Tuning a minibinder against a Bradyrhizobium ASCH domain-containing protein

The starting design is a 90-residue minibinder that lays its second strand along a strand of the target and rests its first helix against a neighbouring, largely nonpolar patch. The target is an ASCH domain-containing protein from an unclassified Bradyrhizobium, possibly just one domain of it.

Target sequence: MICGAWHHRQSSYKPQDYPTMKVKGISIRQPYAWLVVSGLKPIENRSQNTRHRGRLLILASQKMHVHSVREVSRRYGVEIPTLLPMAGIIGEVELVDVVTSSRSKWFEGPFGLVLENARIWPKLVPYNGKLGLFDVEL

Starting design: GKAVYIFVDKPPEIAMELTAKILKQIQDKLGDKVKDIKEIELKPMYKLKGGKLVKVADIIVHMANDNEETFKKLVEILKNMGLKIKELNE

Co-folded model of the target and the binder:
């Protein structure tokens, strides 16, 4: 029998040899974080540009904007989930472009992060958000 | 502006479930006055309990404006839910 420990070198099996994934994330106030990961809001407005493209984790912040919940339901004809996850990662998108103008109703500027391929994660992953784009270690 | 601090002192996932109940009560009982409520905040923290650090969360409800009538009604709603609260000035 070849034991797994014997057939791999110690350097190739040490825990620190597992890649630690650093993925960019942003923190968004509910219900807008849910709108983003559900694909309903394809532009996120920010005061600063970024050169990041690709995978972007969406963290629901510790705050939920109360009257916007009602407005989202009316505007899109959808029911907002009874429980909106907060204070953690709720899904991800792909950041494909950053624009300074757009005809989208979601664009306010000055920089619009253009988002595609939204995906809701099956379970909230608690995580403390930071300002702007930040590295999330998975 | 004014706010109401809610002493929940439970794991964050339990406090989060309570935010949903609070939102429903606010929407049901305030109607159009919901516009006077800005946001509900989940406030996680660590507390020492029995010699161990335990992560818990409290809740803060922030007003959007100085409407005293809505604020008094908010306080009443939260008290009627059996919640322990204190009023804040921000």
């Amino acid at each position: 029998m070849i034991c797994g420990a014997w057939h791999h070198r110690q350097s190739s099996y040490k825990p620190q040899d597992y890649p630690t994934m650093k993925v960019k994330g942003i923190s968004i106030r509910q219900p807008y974080a849910w709108l983003v990961v559900s694909g309903l809001k394809p532009i996120e407005n920010r005061s600063q540009n970024t050169r990041h493209r690709g995978r972007l984790l969406i963290l629901a912040s510790q705050k939920m904007h109360v009257h916007s919940v009602r407005e989202v339901s009316r505007r899109y004809g959808v029911e907002i989930p009874t429980l909106l996850p907060m204070a953690g990662i709720i899904g991800e998108v792909e950041l494909v472009d950053v624009v300074t103008s757009s005809r989208s109703k979601w664009f306010e500027g000055p920089f619009g992060l253009v988002l595609e391929n939204a995906r809701i994660w099956p379970k909230l992953v608690p995580y403390n958000g930071k300002l702007g784009l930040f590295d999330v270690e998975l | 502006g004014k706010a109401v601090y809610i002493f929940v002192d439970k794991p964050p996932e339990i406090a989060m479930e309570l935010t949903a109940k609070i939102l429903k009560q606010i929407q049901d009982k305030l109607g159009d006055k919901v516009k006077d409520i800005k946001e509900i905040e989940l406030k996680p923290m660590y507390k020492l309990k029995g010699g161990k650090l335990v992560k818990v969360a409290d809740i803060i409800v922030h007003m959007a404006n100085d409407n005293e009538e809505t604020f008094k009604k908010l306080v009443e709603i939260l008290k009627n839910m059996g919640l322990k609260i204190k009023e804040l000035n921000e």

Binder residues Lys38, Ile40 and Leu42 form backbone-to-backbone hydrogen bonds with target Val66, Met64 and Gln62, respectively. Binder Glu39 makes salt bridges with target Arg29 and Lys63, and binder Asp32 with target Arg70. The binder's first helix meets the target through Met16, Ala20 and Leu23.

All structures and binding outcomes here are computer predictions, not measurements. Each design is built on and compared with the incumbent, the best design so far, and every change is in the binder.

1. Q: What happens on changing glycine 31 to alanine? A: Predicted binding is essentially unchanged, and the starting design remains the incumbent. This loop residue hydrogen-bonds to target Arg70 through its backbone, which alanine does too. Binder Met16 loses contact with target Leu83, at no evident cost.

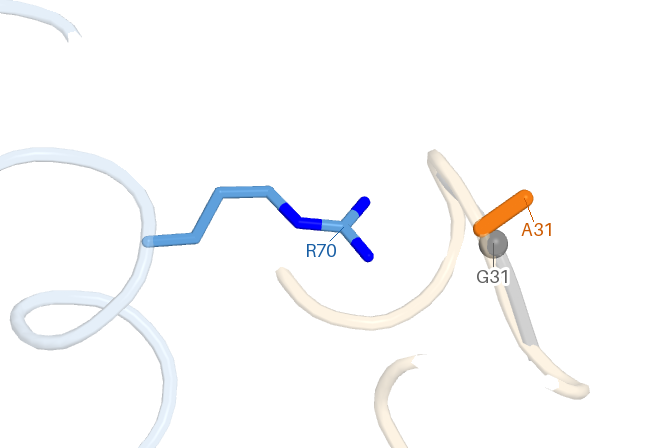
Glycine 31 to alanine beside target Arg70, with the old residue in gray, the new in orange and the target in blue. Dashes in these pictures mark polar contacts in a single prediction; some don't hold up in repeat predictions, and the text doesn't count them.

2. Q: How does glutamate 41 to methionine fare? A: It is predicted to bind worse and is dropped. Both side chains lie against target Lys63, but methionine offers no negative charge to complement it, which may explain the decline. A hydrogen bond from the backbone of binder Leu42 to target Gln62 also disappears.

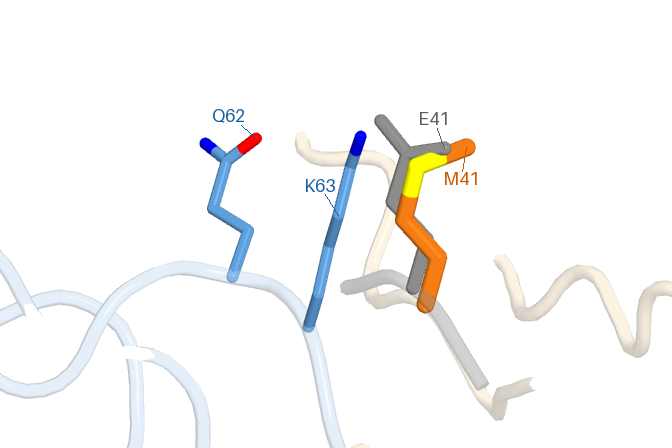
Glutamate 41 to methionine, with target Gln62 and Lys63.

3. Q: What about methionine 16 to histidine together with isoleucine 40 to threonine? A: Predicted binding is greatly reduced, and the incumbent stays. Met16 had nestled against target Leu83, Pro85, Met86 and Leu124, and Ile40 against target Met64 and Val66. The variant cannot be placed reliably. More polar side chains probably suit these greasy surfaces poorly, though neither change can be blamed alone.

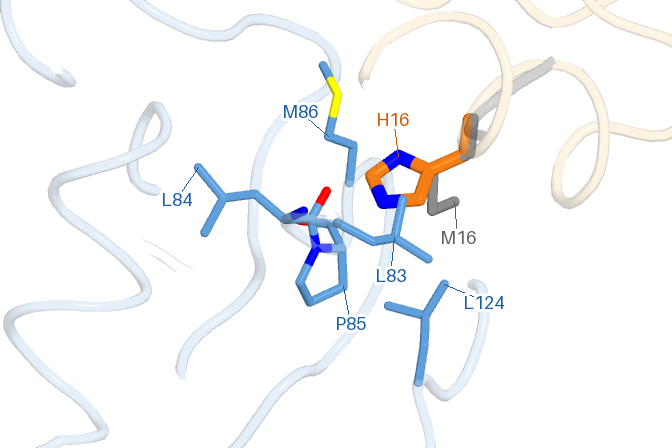
Methionine 16 to histidine, overlaid on the earlier pose, with target Leu83, Pro85, Met86 and Leu124.

4. Q: What follows from glutamate 39 to arginine plus isoleucine 40 to leucine? A: This is a far poorer predicted binder, with no dependable docked arrangement, and it is discarded. Arginine would put positive charge where Glu39 paired with target Arg29 and Lys63, so repulsion is plausible. Leucine may also fit differently against target Met64 and Val66; the effects are not separated.

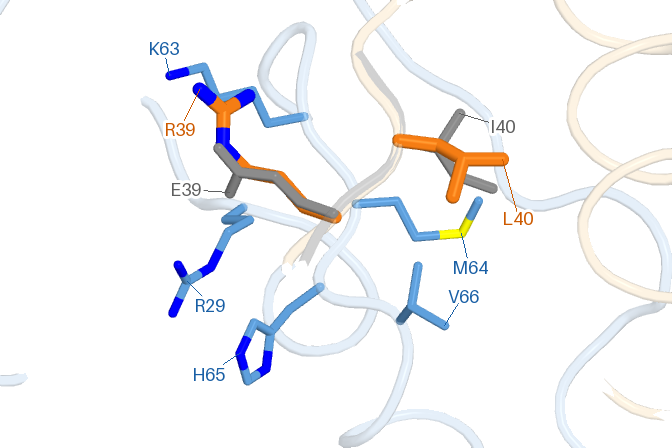
Glutamate 39 to arginine and isoleucine 40 to leucine, overlaid on the earlier pose, with target Arg29, Lys63, Met64 and Val66.

5. Q: What does leucine 42 to glutamate do? A: The design is predicted to bind far worse, so leucine stays. Leu42 had covered target Met86 while its backbone bonded to target Gln62; the variant has no trustworthy placement. A likely reason is the cost of burying a charge against a nonpolar side chain.

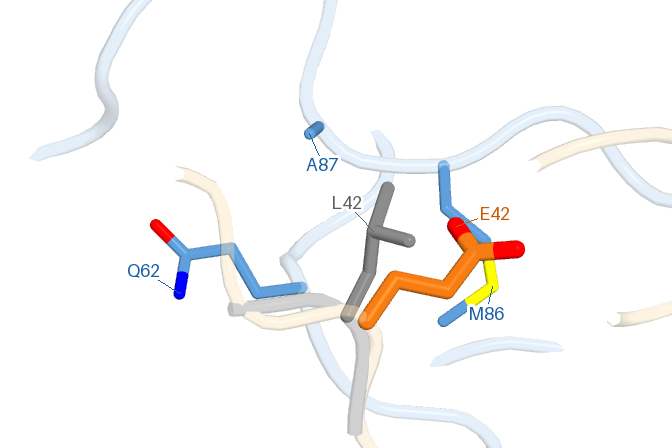
Leucine 42 to glutamate, overlaid on the earlier pose, with target Gln62, Met86 and Ala87.

6. Q: How do isoleucine 37 to arginine and glutamate 41 to lysine fare together? A: Predicted binding is sharply reduced, and neither is kept. Loop residue Ile37 had touched target Val66, and Glu41 target Lys63, but where the variant sits is uncertain. Losing a nonpolar contact and setting lysine beside lysine could each contribute.

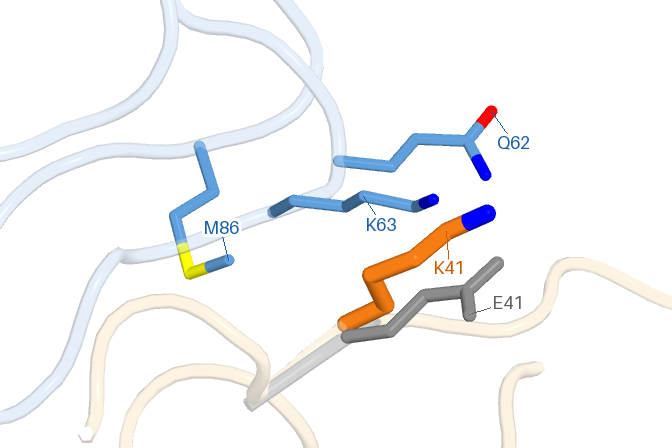
Glutamate 41 to lysine, overlaid on the earlier pose, with target Gln62, Lys63 and Met86.

7. Q: What is the effect of lysine 43 to aspartate? A: It gives a poorer predicted binder and is set aside. Neither residue holds a steady contact with the target, so contacts do not explain this. One possibility is that aspartate, generally a poor strand former, unsettles the second strand.

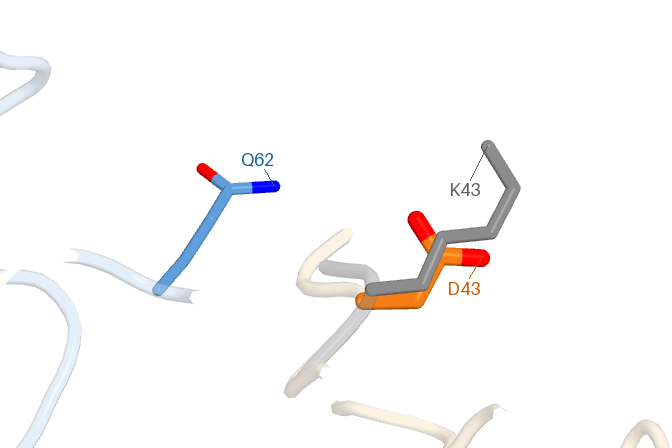
Lysine 43 to aspartate, with target Gln62.

8. Q: What comes of glutamine 27 to threonine? A: Predicted binding stays about level, and the incumbent stands. Gln27, in the first helix, only grazes target Val69 and Arg70, so little seems lost when threonine makes no lasting contact. Binder Ala20 also parts from target Thr82.

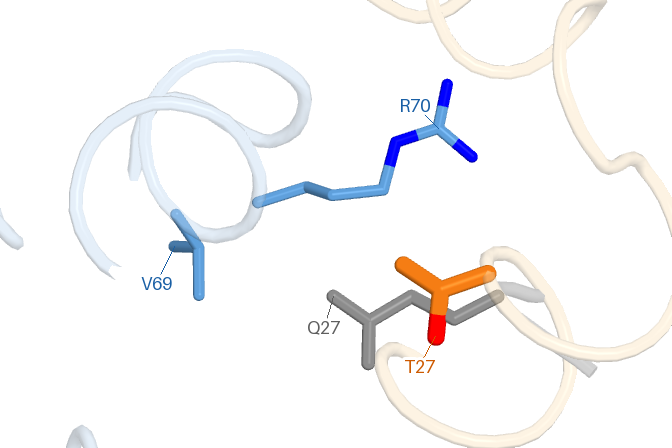
Glutamine 27 to threonine, with target Val69 and Arg70.

9. Q: How does proline 44 to isoleucine fare? A: It is predicted to bind better and becomes the incumbent. Both residues rest against target Gln62, so no new partner accounts for the gain. Beta-branched isoleucine generally suits a strand better than proline does, and may steady the segment that pairs with the target.

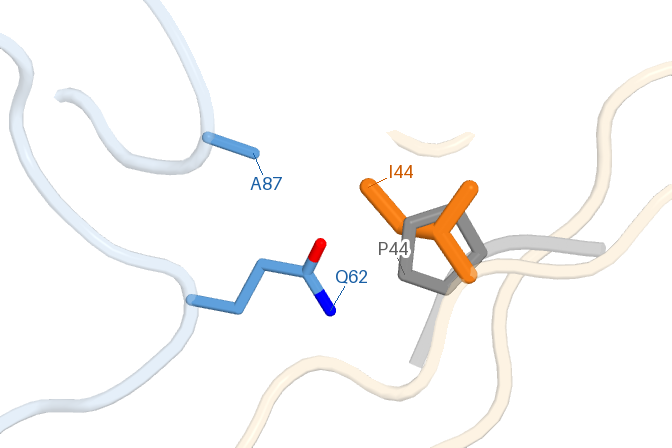
Proline 44 to isoleucine, with target Gln62 and Ala87.

10. Q: With Ile44 in place, what does glutamate 39 to glycine do? A: Predicted binding is greatly reduced, and glutamate is retained. Glycine has no side chain to bridge to target Arg29 and Lys63, and no reliable complex emerges. This single change suggests those salt bridges matter, although glycine may also loosen the strand.

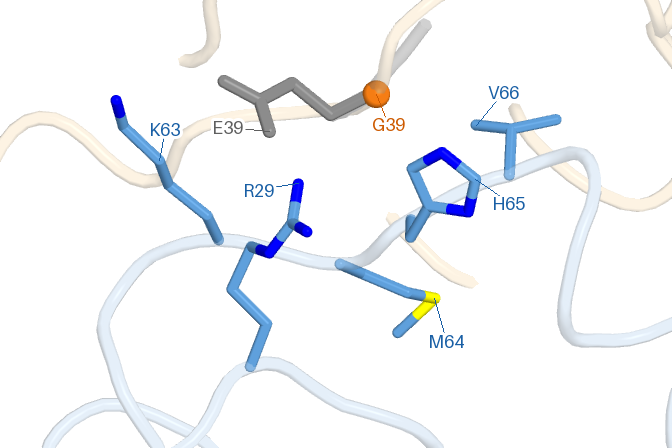
Glutamate 39 to glycine, overlaid on the earlier pose, with target Arg29 and Lys63 through Val66.

11. Q: What about aspartate 32 to asparagine? A: The design is predicted to bind about as well, and is not adopted. In the incumbent, Asp32 of the second helix now only brushes target Arg70, and asparagine makes no persistent contact. The salt bridge seen at the start therefore appears dispensable.

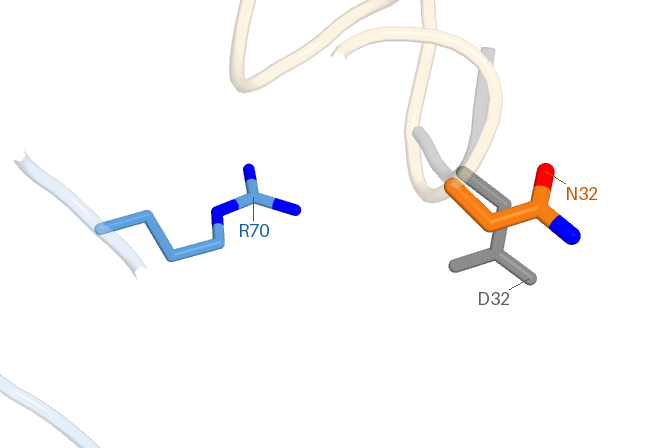
Aspartate 32 to asparagine, with target Arg70.

12. Q: What happens on changing alanine 20 to leucine? A: The result is a far poorer predicted binder, so alanine stays. Ala20 lightly touches target Thr82 and Leu83, whereas the leucine variant finds no convincing position. There is probably too little room between the helix and this target loop for a bulky side chain.

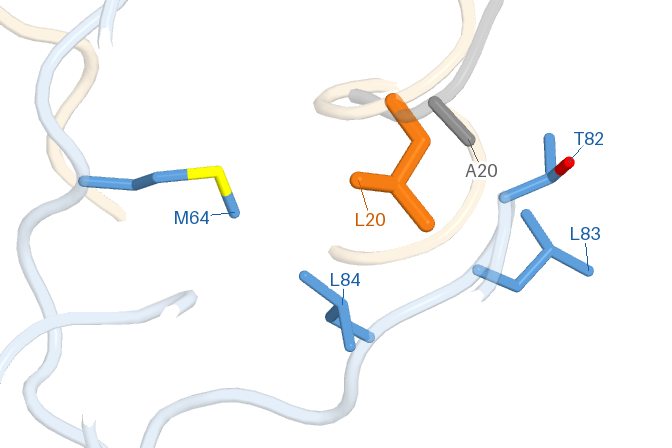
Alanine 20 to leucine, with target Met64, Thr82, Leu83 and Leu84.

13. Q: What follows from lysine 38 to glutamate? A: Predicted binding is improved, and Glu38 joins Ile44 in the incumbent. The backbone hydrogen bond with target Val66 persists, while the new side chain adds a salt bridge with target Arg29. Replacing a like charge with an opposite one near that arginine plausibly explains the gain.

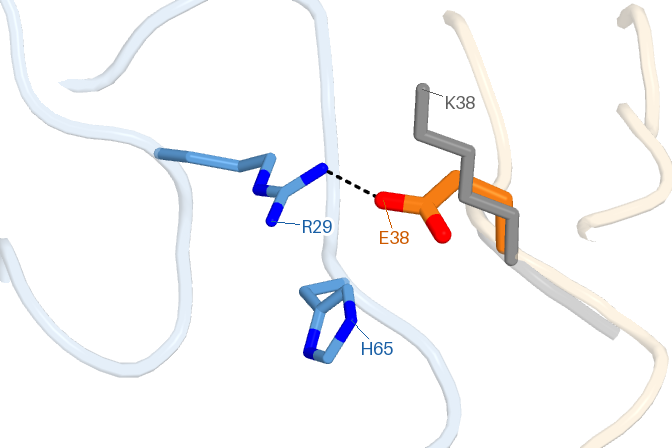
Lysine 38 to glutamate, with target Arg29 and His65.

14. Q: How do alanine 20 to serine and glutamine 27 to isoleucine fare together? A: Predicted binding is about the same, and neither is carried forward. Serine keeps alanine's contact with target Leu83 and hydrogen-bonds to the backbone of target Thr82. Position 27 trades its packing and backbone hydrogen bond with target Arg70 for contact with target Val69. Elsewhere, binder Leu23, Asp32 and Val34 gain contacts with target Met64, Arg70 and Val66, respectively, so added contacts need not improve a prediction.

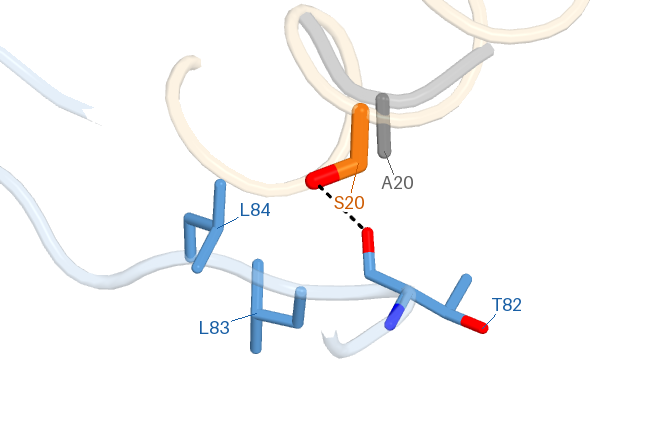
Alanine 20 to serine, with target Thr82, Leu83 and Leu84.

15. Q: What comes of lysine 21 to glutamate plus tyrosine 46 to glutamate? A: This is a better predicted binder, and both changes enter the incumbent. Neither position, in the first helix and second strand respectively, steadily touches the target before or after, though binder Lys35 gains contact with target His67. Added negative charge might favor this basic site from a distance, but the contacts give no clear explanation and neither change is isolated.

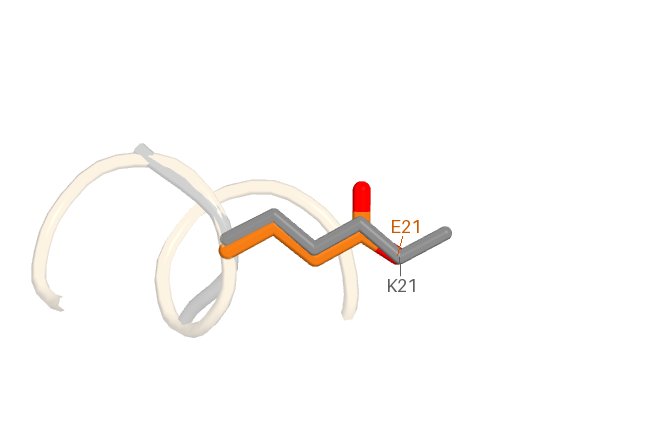
Lysine 21 to glutamate, with no target residue near enough to draw.

16. Q: What is the effect of lysine 24 to leucine? A: Predicted binding is effectively unchanged, and the incumbent holds. Leucine reaches from the first helix to target Thr82, where lysine had no stable contact, but this addition seems too peripheral to matter.

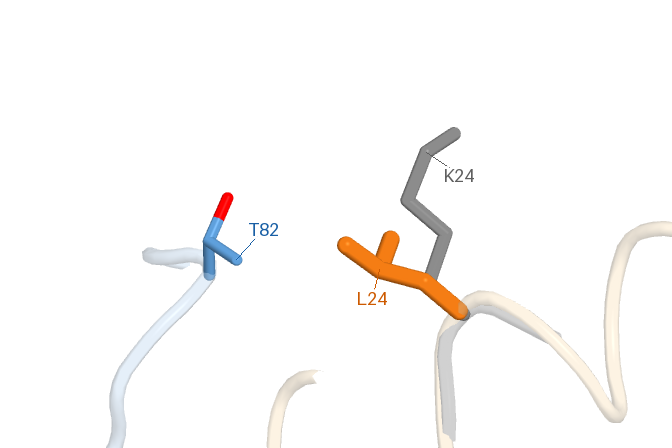
Lysine 24 to leucine, with target Thr82.

The best design overall is design 15, which combines proline 44 to isoleucine, lysine 38 to glutamate, lysine 21 to glutamate and tyrosine 46 to glutamate. It is predicted to bind far better than the start, and its interface is modelled with confidence.

Final design: GKAVYIFVDKPPEIAMELTAEILKQIQDKLGDKVKDIEEIELKIMEKLKGGKLVKVADIIVHMANDNEETFKKLVEILKNMGLKIKELNE

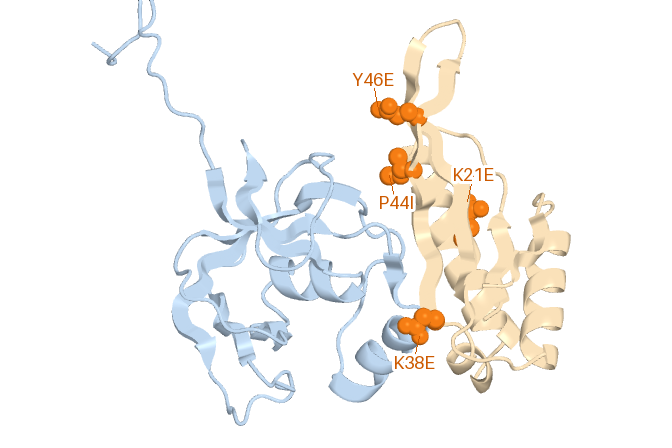
The final complex, with the target in pale blue, the binder in pale orange and side chains that differ from the start as orange spheres.

Against this target, the predictions favor a binder strand whose positions 38, 40 and 42 pair with the backbone of target Val66, Met64 and Gln62, with isoleucine preferred to proline at 44. They favor glutamates at binder positions 38, 39 and 41, facing target Arg29 and Lys63. Nonpolar side chains at binder positions 16, 23, 37, 40 and 42 cover the target patch around Met64, Val66 and Met86, although of these only position 42 is tested alone. Binder position 20 appears to need a small residue.

The predictions disfavor bulk at 20, loss of the acid at 39 or 41 and, judging from paired changes, polar replacements at 16, 37 or 40. Extra negative charge is favored at 21 and 46 taken together, but placement matters: glutamate at 42 and aspartate at 43 both reduce predicted binding.